Student: The binder covers a patch of strands and neighboring loops on a bacteriophage protein from an unclassified Burkholderia. The target reads: MWIDGIFSHYKFIDRIDSIRHRYGELSITHILEKIMSRIIWGSVNANGSINSGSKDFRVERTDTGKYVITFNTQFSVTPAVVATQNNFGDSGQSNMDGVSAPFVNAGYCQINTGDNSNKFQDRSFGFIAIGS

The starting antibody Fv, numbered sequentially along each chain, reads: VH: EVQLVESGGGLVQPGGSLRLSCAASGFTISDYPIHWVRQAPGKGLEWVAVVWIVDDKANYADSVKGRFTISADTSKNTAYLQMNSLRAEDTAVYYCSRLDWRIPFKFDYWGQGTLVTVSS VL: DIQMTQSPSSLSASVGDRVTITCRASQDIGRYLAWYQQKPGKAPKLLIYSADRLESGVPSRFSGSRSGTDFTLTISSLQPEDFATYYCQQLDPATGIATFGQGTKVEIK

This is the structural model for those sequences.
């Protein structure tokens, strides 16, 4: 029995009971696997080191403002990837400081970080990769 | 043990077609980008193509773009290189290799190669 | 478009010699450089990855180093089984394009 998911979300458990009634005696674990996305996430420092995250990825800073993120195990589809800069200690950080993902595939992606003048800059960032 | 085995090479006239196969064993082929690299007689290595099988995306060297198509059949654990409009300069040993993308990008396993000869 | 300039194109050396082969990238490529050994009639074999990391099962006489865009493969004490052609290789993760140096043929005298 998967205890960690159950105790956190009573409303979610109630919805699963409704699904069991409709489809017979499917196991709760099987149903949870069908409706939950896989998430890889991290907080990455400007030098490419990992501050925190899901612990199933690696990061290498390959050039100024360019970070290759490799997933320990592929997604089964191309994941959606989002990221934002978190230039720690700079409360005046420009809203135009940019983040982009110039390539994403099931096994890895790149995050670019830059300043408000279209120049690559080493910046800390958070990212989420979600898929199946 | 991880293995890649190329097949389908042979003699073909200019303008002809061939399909090369890269059969994988010891790993699931869709878990890795699969590349083709060729070597003309007495020459160095030249990258040809890559497929990201899960993403259904591919890329090609300019010298073969529009003529070659890389694909895979996951049920057969095999990648393919369809070569059309072949030219004399396509004569080479063709290798397939997998890219280990995790801790760093490297071609850790190669097949033994299959010879393609394009001549009149 | 990254060019890999490998030198020398060939060299002759005796068993026990220290051999050095270099590759220069036309622009900064980080550490995504590998070295391969290829013997006649055989597929390339990976020796060094990430510029300076030894692949499992490769003898410790092989080493790699990086200084900026200059990469070096060193064989500290050449053995009879080491005469082969050596290639450096860069990969661009964004495009999947690999670029190989022209090769260095190491011949035993």
């Amino acid at each position: 029995m998967w205890i960690d998911g159950i105790f956190s979300h009573y409303k979610f458990i109630d919805r699963i009971d409704s699904i069991r009634h409709r489809y017979g005696e499917l196991s709760i674990t099987h149903i949870l696997e069908k409706i939950m996305s896989r998430i890889i996430w991290g907080s990455v420092n400007a030098n490419g080191s990992i501050n925190s995250g899901s612990k199933d990825f690696r990061v290498e800073r390959t050039d100024t403002g360019k970070y290759v993120i490799t997933f320990n195990t592929q997604f089964s589809v191309t994941p959606a990837v989002v990221a934002t800069q978190n230039n720690f200690g700079d409360s005046g950080q420009s809203n135009m400081d940019g983040v982009s993902a110039p390539f994403v595939n099931a096994g890895y992606c790149q995050i670019n970080t830059g300043d408000n003048s279209n120049k690559f800059q080493d910046r800390s960032f958070g990212f989420i990769a979600i898929g199946s | 043990e991880v293995q890649l085995v190329e097949s389908g090479g042979g003699l073909v006239q200019p303008g002809g077609s061939l399909r090369l196969s890269c059969a994988a064993s010891g790993f699931t082929i869709s878990d890795y980008p699969i590349h083709w690299v060729r070597q003309a007689p007495g020459k160095g290595l030249e990258w040809v193509a890559v497929v990201w099988i899960v993403d259904d995306k591919a890329n090609y060297a300019d010298s073969v773009k529009g003529r070659f198509t890389i694909s895979a059949d996951t049920s057969k654990n095999t990648a393919y290189l369809q070569m059309n409009s072949l030219r004399a300069e396509d004569t080479a040993v063709y290798y397939c290799s997998r890219l280990d993308w995790r801790i760093p990008f490297k071609f850790d396993y190669w097949g033994q190669g299959t010879l393609v000869t394009v001549s009149s | 478009d990254i060019q890999m300039t490998q030198s020398p194109s060939s060299l002759s050396a005796s068993v026990g010699d220290r051999v050095t082969i270099t590759c220069r990238a036309s622009q900064d490529i980080g550490r995504y450089l590998a070295w391969y050994q290829q013997k006649p009639g055989k597929a390339p074999k990976l020796l060094i990855y990430s510029a300076d990391r030894l692949e499992s099962g490769v003898p410790s006489r092989f080493s790699g180093s990086r200084s900026g865009t200059d990469f070096t493969l060193t064989i500290s004490s050449l053995q009879p089984e080491d005469f082969a052609t050596y290639y450096c290789q860069q990969l661009d993760p964004a495009t999947g394009i690999a670029t190989f140096g022209q090769g260095t043929k190491v011949e035993i005298k």

What does that patch offer?

Tutor: The target's strands present charged R58, E60 and D63 alongside V68, T70 and Y108. Its loops contribute the stretch from N72 to T78 and the one around F103 and N105. All structures and binding effects here come from prediction, with no laboratory measurement behind them. Each step is compared with the best design so far, the reference.

Student: Do heavy S30D and heavy V54Y together make the association less stable?

Tutor: Yes, it is predicted to be far less stable. In the reference, the backbone of heavy S30 in CDR-H1 hydrogen-bonds to target Q74, and heavy V54 in CDR-H2 rests against target S76, V77 and A106. The variant has no reliable pose to inspect. Tyrosine may be too bulky for the valine's niche, though the new charge could also be responsible. Neither change is kept.

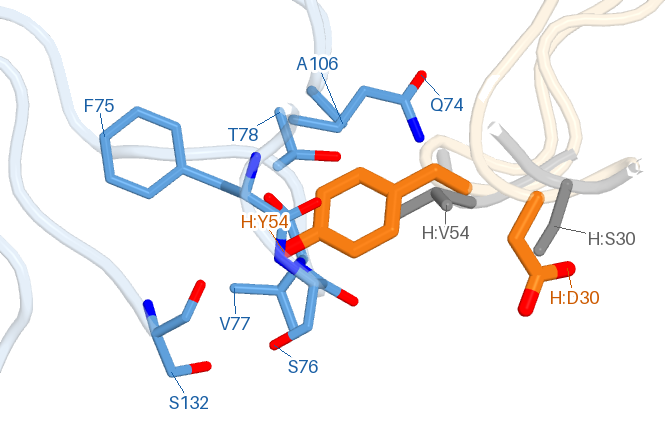
Heavy V54Y and S30D are laid onto the earlier pose near target Q74, S76, V77 and A106, with old side chains gray, new ones orange and target residues blue. Dashes in these pictures mark polar contacts in a single prediction; the text goes by what most predictions agree on, which may be fewer bonds.

Student: Would the variant with heavy P104L and light D28R bind less well than the reference?

Tutor: No, it is predicted to bind better, and it becomes the reference. Light D28 in CDR-L1 sits near target D63, negative beside negative, whereas arginine forms a salt bridge there. Heavy 104 in CDR-H3 makes no consistent contact as proline or leucine. Turning repulsion into attraction is the likelier explanation, but the leucine could matter through loop shape.

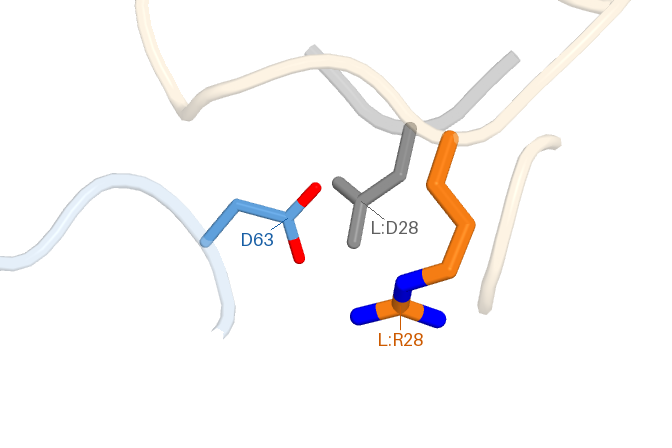
Light D28R is shown with target D63.

Student: Is it correct to say that heavy D55E with heavy F105L outperforms the reference?

Tutor: Incorrect; it is predicted to underperform badly. Heavy D55 in CDR-H2 hydrogen-bonds to target T78 and the backbone of A106, while leaning on N105 and A106. Heavy F105 in CDR-H3 lies against target V68, T70 and Y108. The variant cannot be placed with confidence. Glutamate may overreach the aspartate's partners, and leucine may cover less of that patch than a ring does. The reference stays.

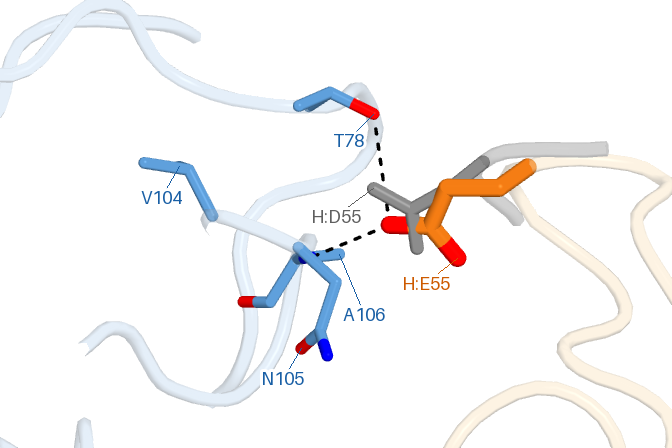
Heavy D55E is shown with target T78, N105 and A106.

Student: Is heavy D55P with heavy F105A harmful or helpful to the complex?

Tutor: Very harmful in the prediction, so both are dropped. Again no dependable pose emerges. Proline cannot make the aspartate's side-chain hydrogen bonds, and alanine removes the ring altogether. Because these positions change together both times, we cannot tell which is the sensitive one, or whether both are.

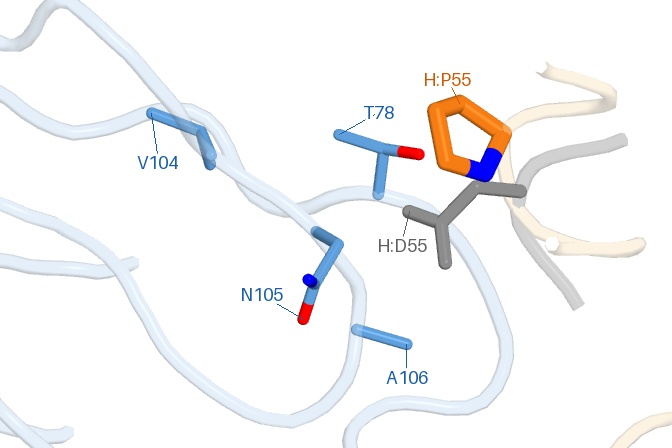
Heavy D55P is shown with target T78, N105 and A106.

Student: Does heavy W101F make the association less stable?

Tutor: No, predicted stability is about the same. The CDR-H3 tryptophan nestles against target F71, T73, Q74, G107 and Y108. Phenylalanine keeps Q74, G107 and Y108 and trades the others for T70, while heavy R102 gains a hydrogen bond to the backbone of target N72. A smaller ring seems adequate in this setting, but with no gain, tryptophan stays.

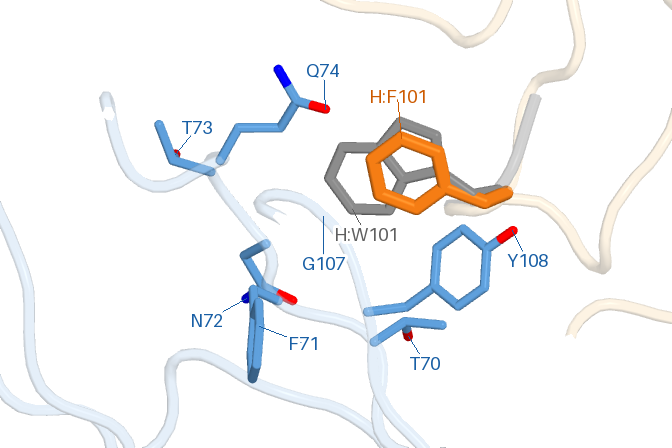
Heavy W101F is shown among target T70, F71, T73, Q74, G107 and Y108.

Student: Would the light R31H variant bind less well?

Tutor: No, it is expected to bind about as well. The CDR-L1 arginine touches target E60 and forms a salt bridge with it. Histidine keeps the contact and offers a hydrogen bond instead, and heavy R102 settles against target N72. A full positive charge appears dispensable here. The reference is unchanged.

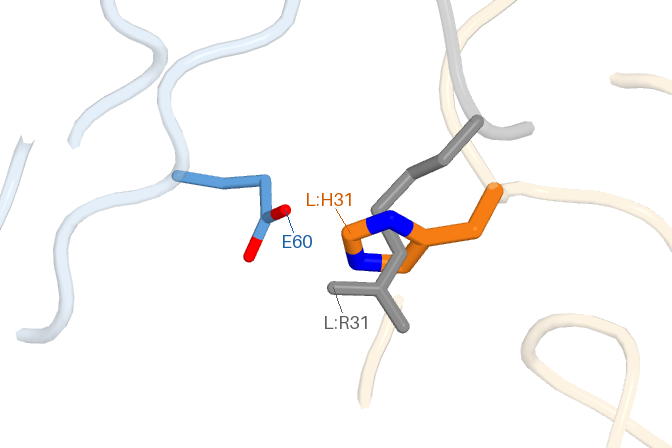
Light R31H is shown with target E60.

Student: Is it correct to say that heavy W52Y outperforms the reference?

Tutor: Correct; it is predicted to bind better, and it is carried forward. The CDR-H2 tryptophan lies against target N105 and hydrogen-bonds to Y108. Tyrosine does both and also packs against target F103 and Y108. Its slimmer ring probably fits more closely among these aromatic neighbors while still supplying a polar group.

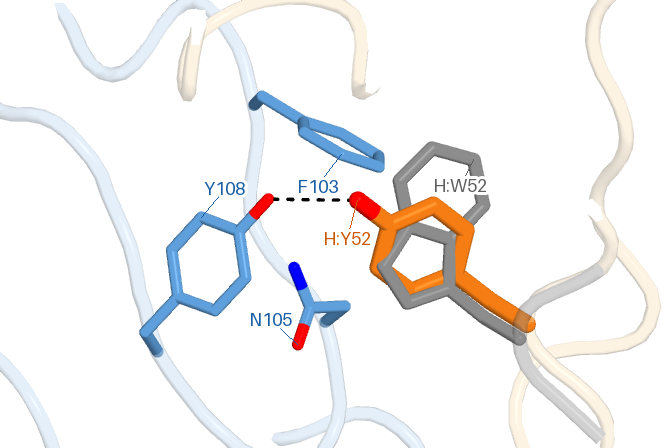
Heavy W52Y is shown with target F103, N105 and Y108.

Student: Is heavy D31Y with heavy R102V harmful or helpful?

Tutor: Harmful, by the prediction, and neither is kept. Heavy 31 in CDR-H1 only grazes target Q74 with either side chain. Heavy 102 in CDR-H3 retains its backbone hydrogen bond to target R58, and heavy W101 even gains contact with target T73. These contacts do not explain the loss.

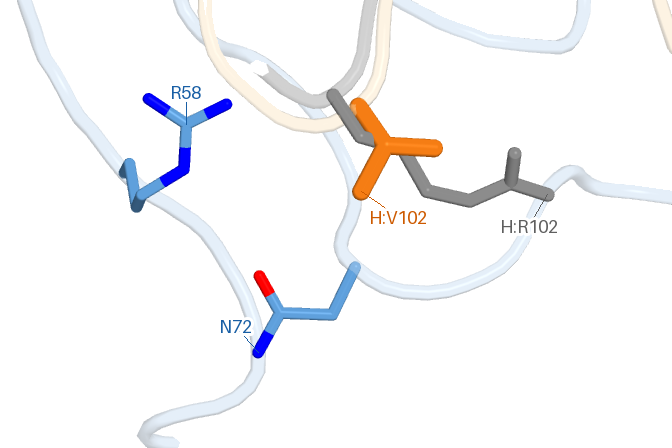
Heavy R102V is shown with target R58 and N72.

Student: Do heavy I103Y and light A94E make the association less stable?

Tutor: No, it is predicted to become more stable, giving a new reference. Heavy I103 in CDR-H3 hardly reaches target R58, whereas tyrosine packs against it, as aromatic rings often do with arginine. Light A94 in CDR-L3 only brushes target P102, F103 and Q110, while glutamate rests on F103.

Other contacts shift too. Heavy L104 meets target E60, and light P93 meets target F103 and Y108. Heavy Y52 leaves target F103, heavy F105 leaves target T70, and light Y32 loses its hydrogen bond to target E60. Longer side chains plausibly fill gaps, but neither change can take the credit alone.

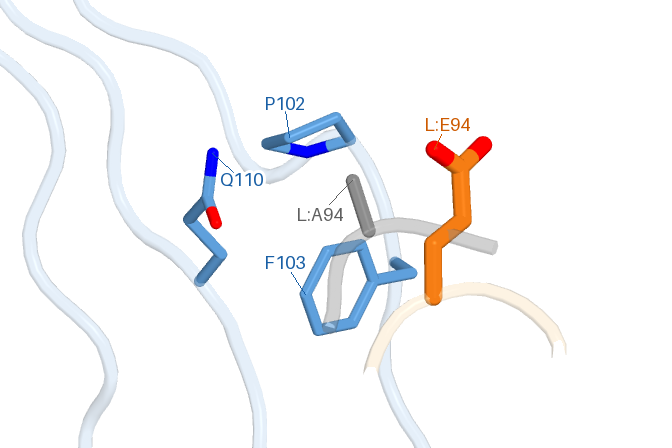
Light A94E is shown with target P102, F103 and Q110.

Student: Would the variant with heavy L104S and light R31S bind less well?

Tutor: Yes, far less well in the prediction, so it is discarded. Heavy L104 and light R31 both pack against target E60. The heavy serine loses steady contact, and the light serine makes only a hydrogen bond to E60. Light Y32 gains packing and a hydrogen bond there, while light P93 comes off target Y108. Shrinking both side chains probably removes more close fit than the hydrogen bonds repay.

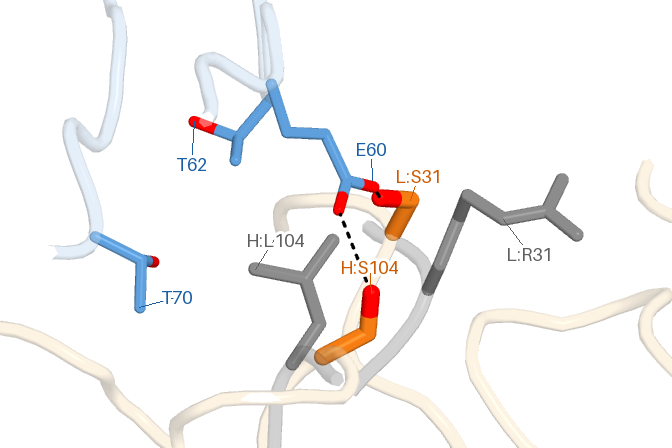
Light R31S and heavy L104S are shown with target E60, T62 and T70.

Student: Is it correct to say that light R31H outperforms the present reference?

Tutor: Incorrect; predicted performance is on par, and arginine stays. Histidine exchanges packing against target E60 for a hydrogen bond to it. Serine makes such a bond too, so the previous loss may owe more to heavy L104S or to serine's small size.

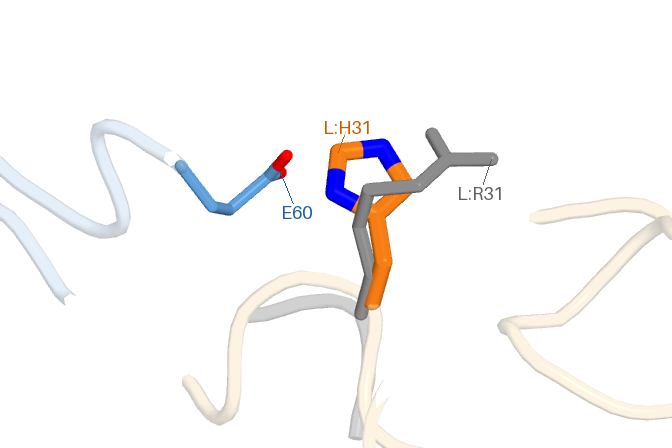
Light R31H is shown beside target E60.

Student: Is heavy S30P with heavy Y103E harmful or helpful?

Tutor: It is predicted to be harmful, and both are dropped. Proline preserves the backbone hydrogen bond from heavy 30 to target Q74. Glutamate at heavy 103 scarcely touches target R58, where tyrosine packs well, so opposite charges do not guarantee a salt bridge. Losing the ring may be the cost, though proline could also strain its loop.

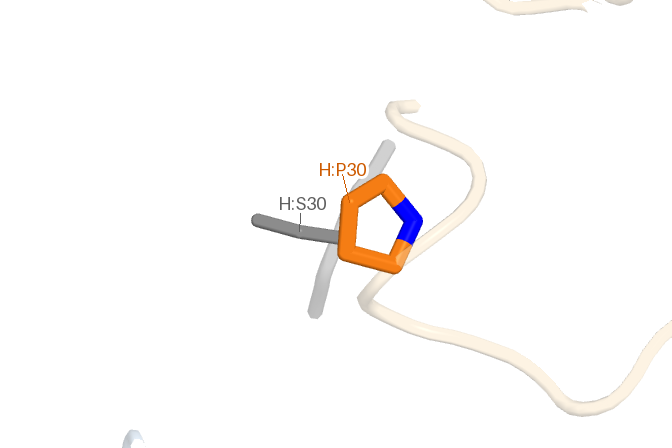
Heavy S30P is shown, with no target residue near enough to draw.

Student: Does light Y32R make the association less stable?

Tutor: No, the modelled association is more stable, and this becomes the reference. Both side chains lie against target T62 from CDR-L1. With arginine, light G30 gains a backbone-to-backbone hydrogen bond with T62, and heavy Y52 regains target F103. Light R28 trades its salt bridge with target D63 for packing, and light P93 loses contact with target F103 and its backbone bond to Y108. With such mixed shifts the cause is uncertain, but positive charge may suit the surroundings of target E60 and D63.

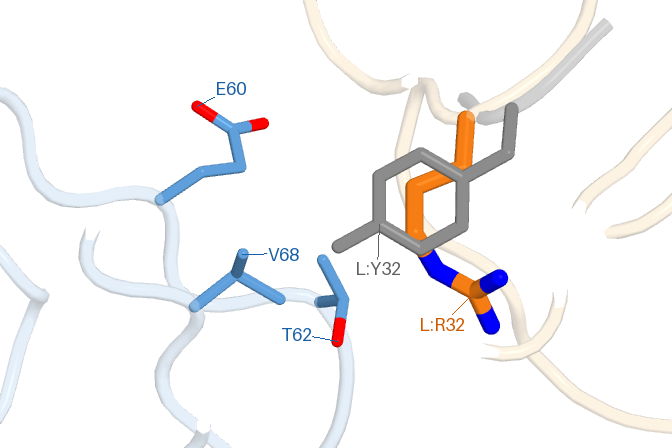
Light Y32R is shown with target E60, T62 and V68.

Student: Would the variant with heavy W101F and light E94A bind less well?

Tutor: Yes, it is expected to bind less well, and it is set aside. In this reference, heavy W101 packs against target T70, Q74, G107 and Y108 and hydrogen-bonds to the backbones of F71 and G107. Phenylalanine keeps only the packing on G107 and Y108. Light E94 now forms a salt bridge with target K66, hydrogen-bonds to Q110 and touches P102 and Q110, whereas alanine merely skims target F103. Light P93 recovers its backbone bond to target Y108, apparently too little to compensate.

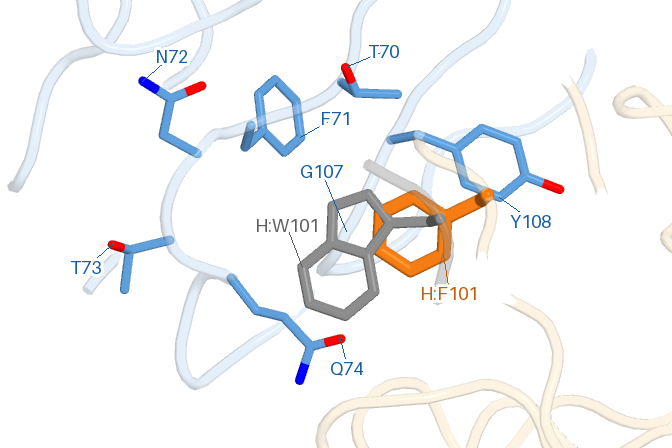
Heavy W101F is shown with target T70, F71, Q74, G107 and Y108.

Student: Is it correct to say that heavy W101F with light T95S outperforms the reference?

Tutor: Incorrect; it is predicted to underperform, and the reference stands. Phenylalanine gives up the same contacts, and light 95 in CDR-L3 goes from grazing target F103 to no steady contact. Light P93 and E94 gain packing on F103, and light P93 bonds to target Y108 again. However, heavy Y52 loses target F103, light R28 loses target D63, and light G30 loses its bond to target T62. Heavy W101F is shared with the previous step, which suggests that tryptophan matters more in this setting than earlier, though neither pair isolates it.

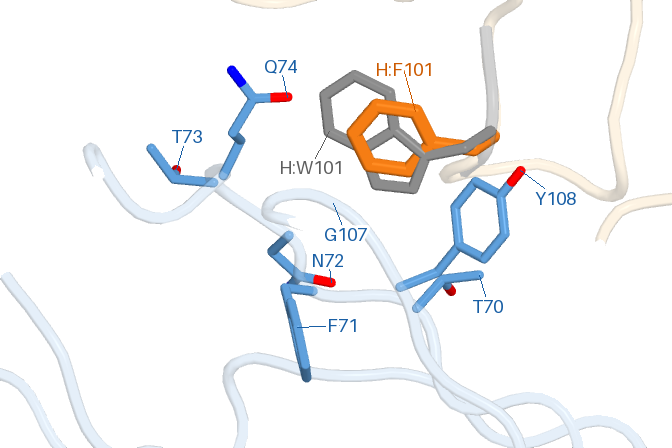
Heavy W101F is shown beside target T70, F71, Q74, G107 and Y108.

Student: Which design is best overall?

Tutor: The one carrying heavy W52Y, I103Y and P104L with light D28R, Y32R and A94E. It is predicted to bind far better than the start, with a confidently modelled interface. Its sequence is: VH: EVQLVESGGGLVQPGGSLRLSCAASGFTISDYPIHWVRQAPGKGLEWVAVVYIVDDKANYADSVKGRFTISADTSKNTAYLQMNSLRAEDTAVYYCSRLDWRYLFKFDYWGQGTLVTVSS VL: DIQMTQSPSSLSASVGDRVTITCRASQRIGRRLAWYQQKPGKAPKLLIYSADRLESGVPSRFSGSRSGTDFTLTISSLQPEDFATYYCQQLDPETGIATFGQGTKVEIK

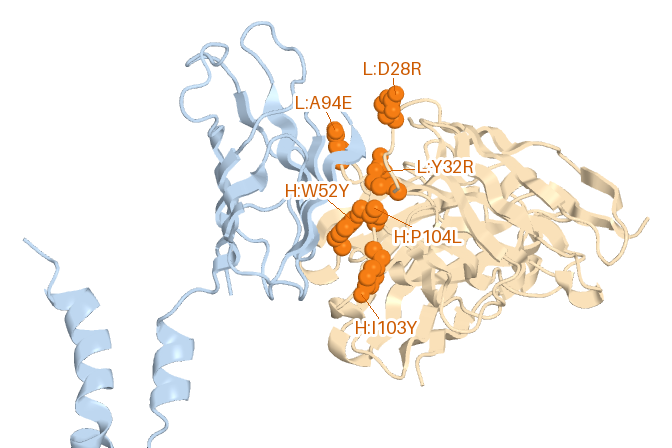
The whole final complex is shown with the target pale blue, the binder pale orange and side chains that differ from the start as orange spheres.

Student: So what does this target want from a binder?

Tutor: The predictions favor aromatic rings around target Y108: tyrosine at heavy 52, tryptophan at heavy 101 and phenylalanine at heavy 105, with light P93 alongside. Compact heavy V54 and hydrogen-bonding heavy D55 hold the loops around target T78 and A106.

Near target E60, T62 and D63, they favor arginine at light 28 and 32, arginine or histidine at light 31, and leucine at heavy 104. Glutamate at light 94 suits target K66 and Q110. Tyrosine at heavy 103 belongs to a favored pair, though its contact with target R58 does not persist in the final model.

They argue against an acid facing target D63, shrinking heavy 104 and light 31 together, and the paired replacements at heavy 30 and 54 or heavy 55 and 105. Since most changes come in pairs, the clearest single preferences are tyrosine at heavy 52 and arginine at light 32.